# A nanobody against an acidic face of a PqqD family protein

A lone aspartate lies on a helix among the many glutamates of this site, which belongs to a PqqD family protein from Streptomyces. Hydrophobic side chains from the neighboring helices, strands and loops interrupt the negative charge. The binder is a nanobody of 114 residues.

Target sequence: MSGTQQNVHTSVPTRRLDARVRNVRGQMMVAGPTQAFELSETAAFIWKQIDGSNTVAQIGRLLASEYEVDEQTAVEDTAEVIAELAASSVITLA

Starting nanobody: QVQLVESGGGLVQAEGSLRLSCLVSGDSIRFAIMGWYRQAPGKQREFVARIRLGGRTEYADSVRGRFTISKDNSKKTLYLQMGSLQPEDTAVYYCRLSLRTSYWGQGTQVTVSS

Structure prediction before any mutation:
Amino acid sequence: MSGTQQNVHTSVPTRRLDARVRNVRGQMMVAGPTQAFELSETAAFIWKQIDGSNTVAQIGRLLASEYEVDEQTAVEDTAEVIAELAASSVITLA
Amino acid sequence: QVQLVESGGGLVQAEGSLRLSCLVSGDSIRFAIMGWYRQAPGKQREFVARIRLGGRTEYADSVRGRFTISKDNSKKTLYLQMGSLQPEDTAVYYCRLSLRTSYWGQGTQVTVSS
């Protein structure tokens, strides 16, 4: 169980081509196949790092460099946000 | 402009329950770092509970098992369900949203009588 979770940190997320992104009054909105939702400022930062090149761990380290959060916490939280984005069908993991 | 407004405080007898609400305007709370803090008279503000960015919850030892933090993303509202209240829980309770800077509400008073 625990080993599977650590493999997620080396995964490389990619935005789905059919995900739609809008900026409505400074709030990022992301739309998948069934619903759209707003991303907080912090989640929008994570979304912007999802480029098909960064691993989950690399995105978490970028979050830690911008926000006052330790690297291990940032990587764990980033993985959970990315898992929710994947569940909402706006990104894929490769 | 982010604003946080707490409500739900009041006077309650020991062993009673209260639910606090924090309405957020100006940002989404989906994937937000949010929490509750409290300040009793003459004391420093202290951590009570937090929802981490990914949804994981954390609690101060003094409230673990009695308080439950939760949120409703569609209503942009953070909640604190407080059970088994004791006089020591008397404080002004503050909602916090942590971005690159922290935003705080104005607080709601909780008073627990013996």

Numbering runs sequentially along each chain and follows no antibody scheme. Every structure here is a model, and every gain, loss or tie is estimated by computation rather than measured.

At the start, the binder's CDR1 loop lies along the target's Phe37 to Ser40, CDR2 faces the helix carrying the aspartate, Asp77, and CDR3 reaches target Glu41, Glu66 and Tyr67. Each variant is made from the best design so far and compared with it.

## 1. Arg30 to Gly

The binder's Arg30, in CDR1, packs against target Phe37. Glycine in its place is disfavored by the calculation, and the variant has no reliable pose. Removing the side chain probably uncovers the aromatic ring and may also loosen the loop.

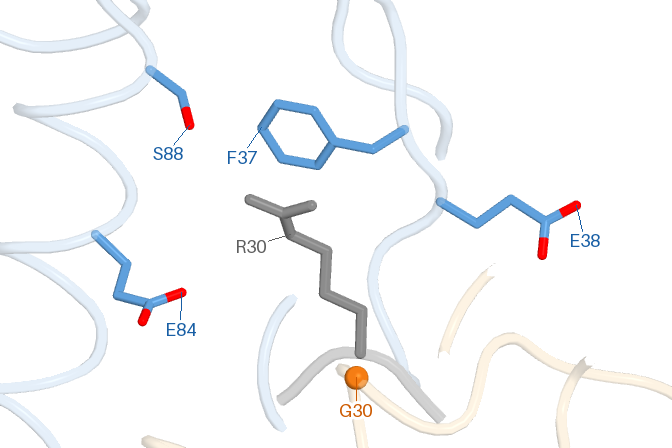
Arg30 to Gly, laid onto the earlier pose near target Phe37 and Glu38, with the old side chain gray, the new residue orange and the target blue. In every panel, a dashed line is a polar contact in that particular model; the text goes by what most predictions agree on, which may be fewer bonds.

## 2. Phe31 to Val

Phe31 of CDR1 nestles among target Phe37, Leu39, Ala43, Val81, Glu84 and Leu85, while its backbone hydrogen-bonds to target Ser40. The calculation disfavors valine here, and the binding arrangement becomes uncertain. Valine is hydrophobic too, but is likely too short to fill this largely nonpolar pocket.

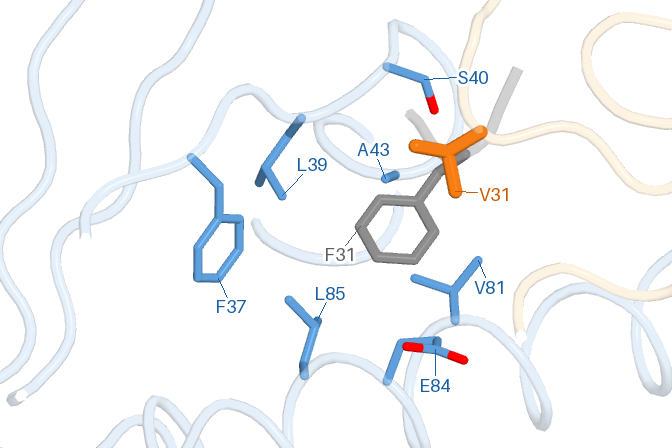
Phe31 to Val among target Phe37, Leu39, Ala43, Val81 and Leu85.

## 3. Asp27 to Glu and Arg30 to Leu

In CDR1, Asp27 hydrogen-bonds to target Gln27 and rests against target Ser40, and Arg30 lies on target Phe37. The pair of substitutions is favored by the calculation and gives a new best design so far.

Glu27 keeps the bond to target Gln27 and reaches the backbone of target Glu41. Leu30 still covers the Phe37 ring, and its backbone now hydrogen-bonds with target Ser40. The binder's Arg100 also gains a backbone bond to target Glu41. The loop appears better seated, though neither substitution can be credited alone.

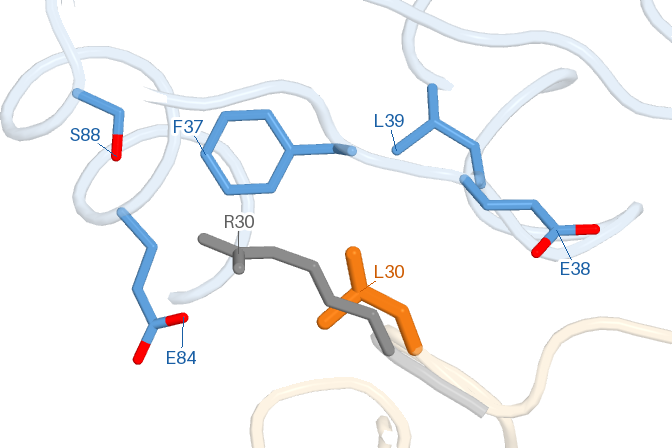
Arg30 to Leu beside target Phe37, Glu38 and Leu39.

## 4. Phe31 to Tyr, Arg52 to Thr and Arg56 to Gly

Phe31 occupies the nonpolar pocket. In CDR2, Arg52 forms salt bridges with target Glu76 and Asp77, and Arg56 with target Glu76 and Glu80. This combination is strongly disfavored, and no dependable pose emerges. A hydroxyl in the pocket and the loss of positive charge opposite an acidic helix are both plausible causes.

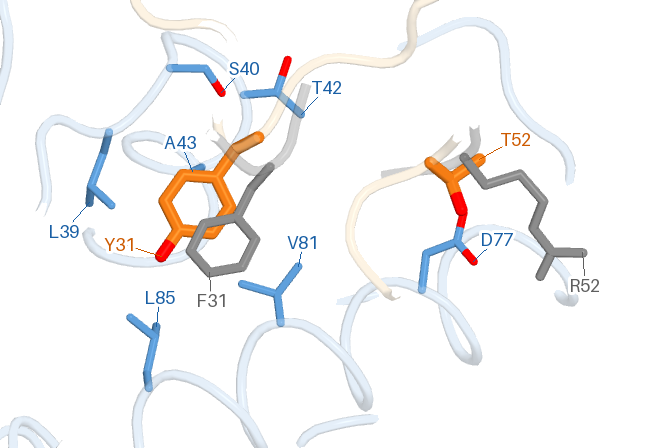
Phe31 to Tyr and Arg52 to Thr, laid onto the earlier pose near target Leu39, Asp77 and Val81.

## 5. Ser28 to Ala and Phe31 to Asn

Ser28 of CDR1 packs against target Glu38 and hydrogen-bonds to that residue's backbone, while its own backbone bonds to target Gln27. Phe31 lies against target Leu39, Ala43 and Val81. The calculation strongly disfavors the variant and cannot place it with confidence. A small polar amide seems a poor replacement for a ring in nonpolar surroundings, although this variant cannot separate the two substitutions.

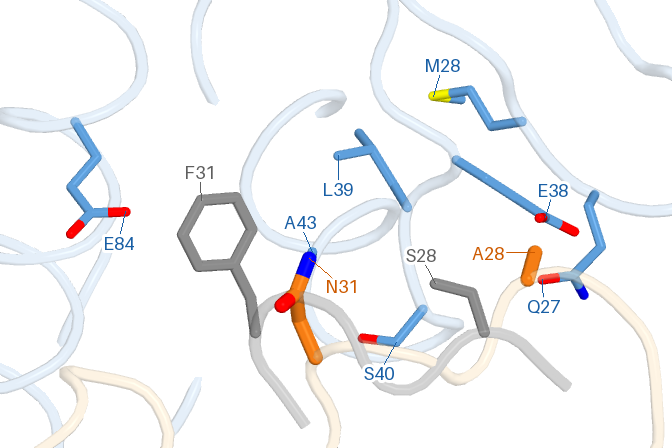
Phe31 to Asn and Ser28 to Ala, laid onto the earlier pose near target Gln27, Glu38, Leu39 and Ala43.

## 6. Leu30 to Phe, Arg52 to Tyr and Arg100 to Met

Leu30 covers target Phe37, and Arg52 pairs with target Glu76 and Asp77. Arg100, in CDR3, forms salt bridges with target Glu41 and Glu66 and leans on target Tyr67. Together the substitutions are heavily disfavored, leaving the pose unresolved. Neutral side chains cannot replace the salt bridges, and the added rings may fit badly.

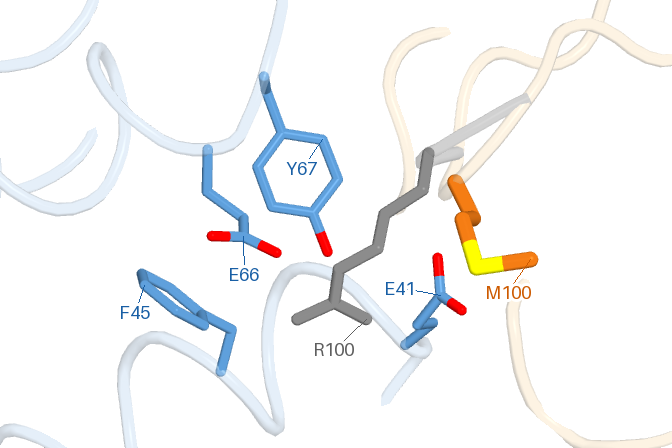
Arg100 to Met, laid onto the earlier pose near target Glu41, Glu66 and Tyr67.

## 7. Leu30 to Ile and Arg100 to Lys

Leu30 touches target Phe37 and Ser40, while Arg100 spans target Glu41, Glu66 and Tyr67. The calculation shows no real preference, so the best design so far stands.

Ile30 packs against target Glu38 instead of Phe37 and keeps the backbone bonds to Ser40. Lys100 gives up the salt bridge to target Glu41 but retains the other contacts. Preserving each side chain's general character may be enough here.

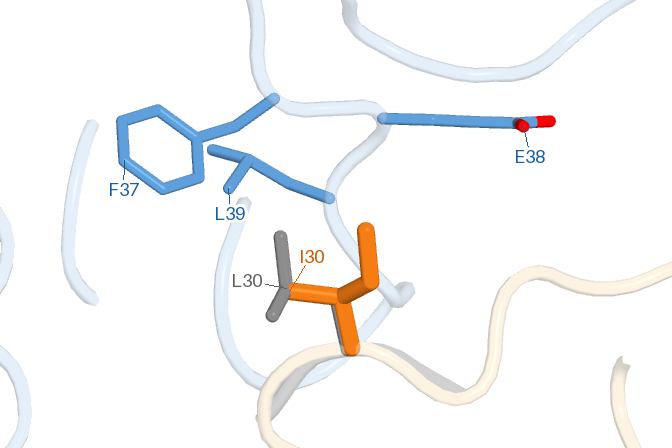
Leu30 to Ile beside target Phe37, Glu38 and Leu39.

## 8. Arg56 to Asn

The binder's Arg56 bridges target Glu76 and Glu80. Asparagine is disfavored by the calculation. Shorter and uncharged, it only grazes target Glu80, so the lost salt bridges are the likely cost.

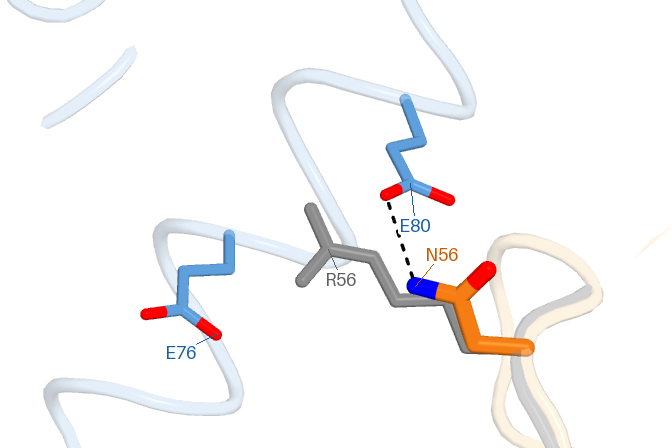
Arg56 to Asn opposite target Glu76 and Glu80.

## 9. Ser98 to Gln, Arg100 to Lys and Tyr103 to His

All three positions belong to CDR3. Ser98 scarcely reaches target Thr42, Arg100 engages target Glu41, Glu66 and Tyr67, and Tyr103 has no persistent contact. The calculation strongly favors this variant, which becomes the best design so far.

Gln98 hydrogen-bonds to the backbone of target Glu68. Lys100 makes the same contacts as in variant 7, and His103 forms no lasting ones. The longer reach of glutamine is a plausible contributor, but it is not isolated, and an indirect effect of His103 remains possible.

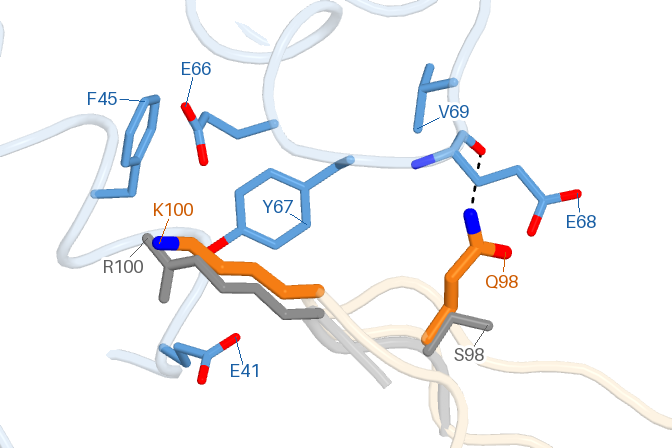
Arg100 to Lys and Ser98 to Gln near target Glu41, Glu66, Tyr67 and Glu68.

## 10. Ile33 to Tyr

Ile33 of CDR1 makes only glancing contact with target Val69. Tyrosine is favored by the calculation and is carried forward. Tyr33 packs against target Val69 and Asp77 and hydrogen-bonds to the aspartate. A ring tipped with a hydroxyl seems well matched to a gap that is partly nonpolar and partly acidic.

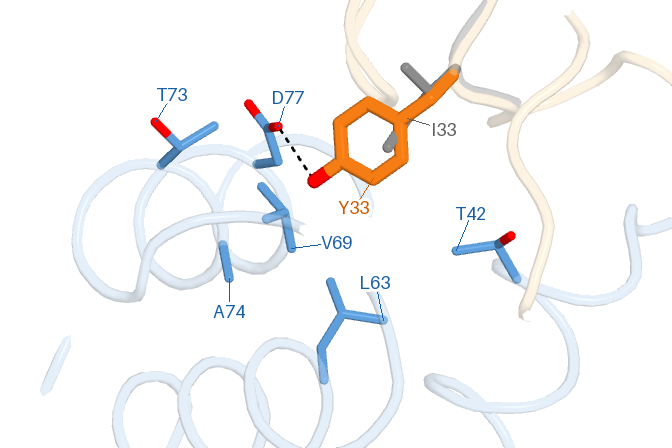
Ile33 to Tyr near target Thr42, Val69 and Asp77.

## 11. Gln98 to Lys

The binder's Gln98 hydrogen-bonds to the backbone of target Glu68. Lysine is neither favored nor disfavored, and glutamine stays.

Lys98 trades that bond for packing against target Val69. Nearby, the binder's Lys100 gains packing on target Glu66, while its Arg96 loses a salt bridge to target Glu68. These changes may cancel, and the glutamine's hydrogen bond appears replaceable.

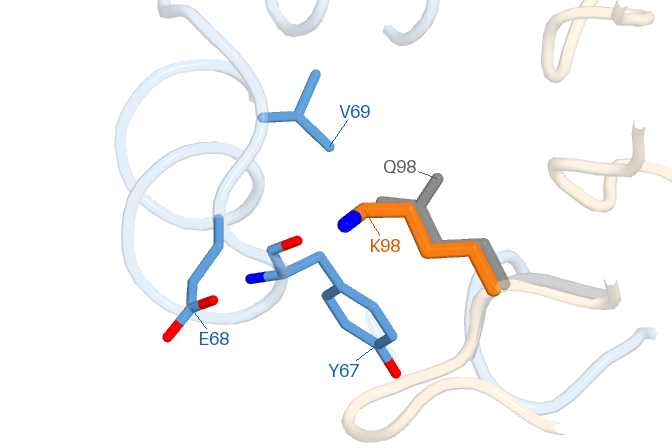
Gln98 to Lys beside target Tyr67, Glu68 and Val69.

## 12. Ser28 to Ala

The binder's Ser28 hydrogen-bonds to target Gln27 and to the backbone of target Glu38. With alanine the calculation is essentially unchanged, and serine is retained.

Ala28 loses the bond to target Glu38 but still packs there, and its backbone still bonds to target Gln27. The hydroxyl seems dispensable, which points to Asn31 as the likelier problem in variant 5, albeit in an earlier design.

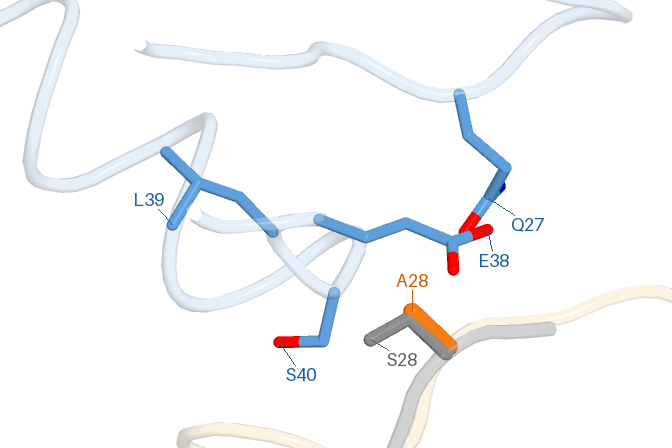
Ser28 to Ala beside target Gln27 and Glu38.

## 13. Ser28 to Arg, Gly54 to Arg and Lys100 to Ser

Ser28 sits against target Glu38, and Gly54 of CDR2 brushes target Glu80 and Val81. Lys100 pairs with target Glu66 and packs on target Tyr67. The variant is strongly disfavored by the calculation, with no trustworthy pose. Despite the acidic surface, the arginines may be too bulky for these positions, and serine cannot supply the lysine's salt bridge.

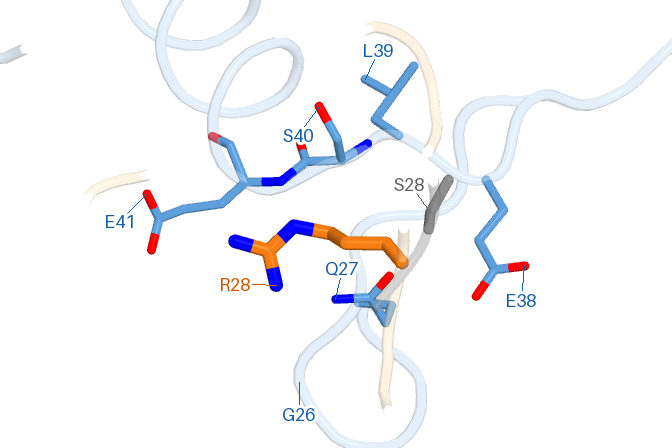
Ser28 to Arg, laid onto the earlier pose near target Gln27, Glu38 and Ser40.

## 14. Arg52 to Asn

The binder's Arg52 forms salt bridges with target Glu76 and Asp77 and packs against the latter. The calculation disfavors the substitution.

Asn52 still packs on target Asp77 and hydrogen-bonds to it. The binder's Arg56 picks up a salt bridge to that aspartate, and its Tyr33 gains contact with target Thr42. These adjustments apparently do not make up for the missing charge.

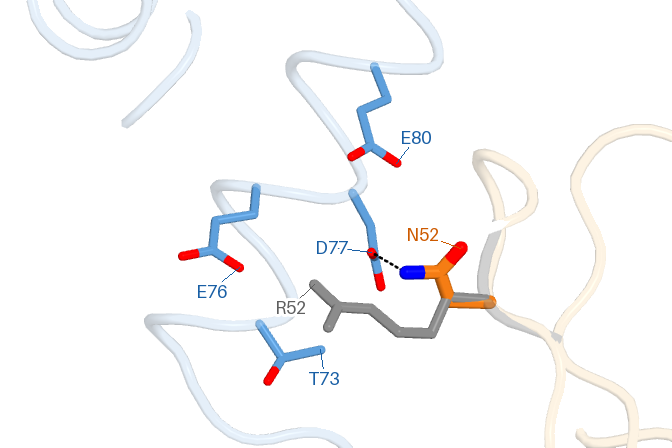
Arg52 to Asn facing target Glu76, Asp77 and Glu80.

## 15. Tyr33 to Pro

The binder's Tyr33 lies against target Val69 and hydrogen-bonds to target Asp77. Proline is disfavored. It makes only slight contact with target Thr42, and the binder's Gln98 loses its bond to target Glu68. As with isoleucine, the side chain probably cannot span the gap, and proline may also distort the backbone.

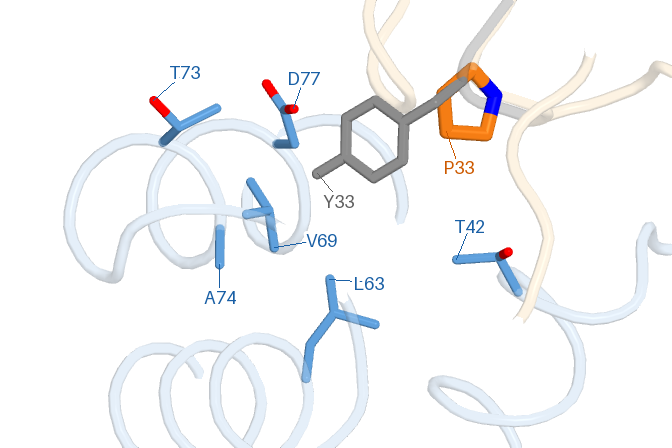
Tyr33 to Pro near target Thr42, Val69 and Asp77.

## 16. Gly54 to Ser

The binder's Gly54 lightly touches target Glu80 and Val81. Serine comes out about even in the calculation, so glycine remains. Ser54 packs against target Glu80 and hydrogen-bonds to it, but the binder's Arg56 loses its salt bridge to target Glu76, perhaps offsetting the gain.

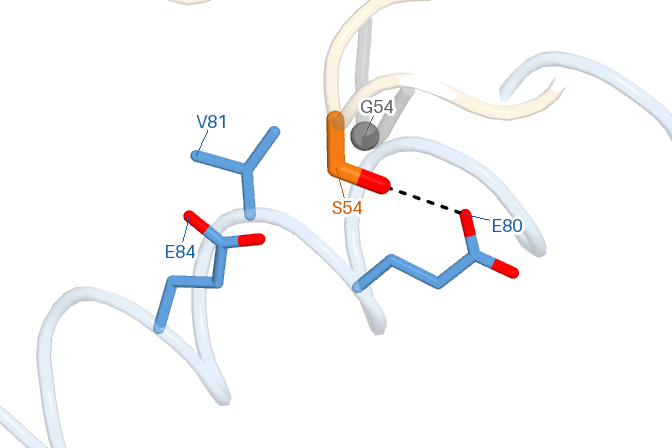
Gly54 to Ser near target Glu80, Val81 and Glu84.

## What this target wants from a binder

The best design overall is variant 10: QVQLVESGGGLVQAEGSLRLSCLVSGESILFAYMGWYRQAPGKQREFVARIRLGGRTEYADSVRGRFTISKDNSKKTLYLQMGSLQPEDTAVYYCRLQLKTSHWGQGTQVTVSS

It carries Asp27 to Glu, Arg30 to Leu, Ile33 to Tyr, Ser98 to Gln, Arg100 to Lys and Tyr103 to His. The calculation strongly favors it over the start and predicts its interface with confidence.

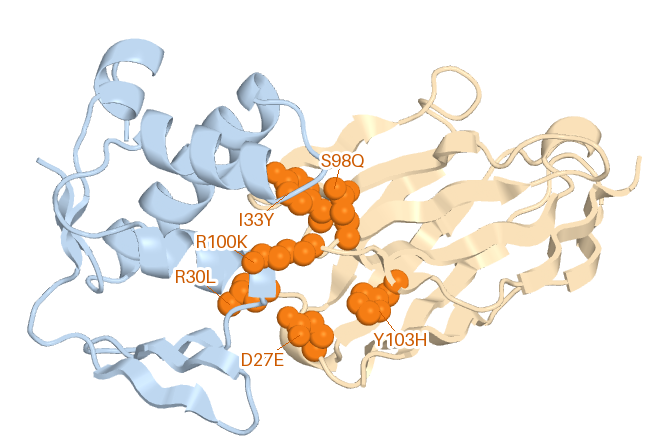
The final complex, with the target pale blue, the binder pale orange and the side chains that differ from the start as orange spheres.

In CDR1, the predictions favor Phe31 in the pocket formed by target Leu39, Ala43 and Val81, and Tyr33 reaching target Val69 and Asp77. They also favor Glu27 together with Leu30, whose backbone bonds to target Ser40. Isoleucine at 30 appears tolerable.

Opposite the acidic residues, the predictions favor long, positive side chains: Arg52 and Arg56 against target Glu76, Asp77 and Glu80, and lysine or arginine at 100 against target Glu66. Glutamine and lysine do comparably at 98, and small residues suffice at 28 and 54. The binder's Leu53, Lys76 and Leu99 also contact the target, but are never varied.

The predictions argue against glycine at 30, a smaller side chain at 31, proline at 33 and asparagine in place of either CDR2 arginine. Extra positive charge brings no automatic predicted gain on this acidic face, and seems most useful where it can reach a carboxylate without crowding its neighbors.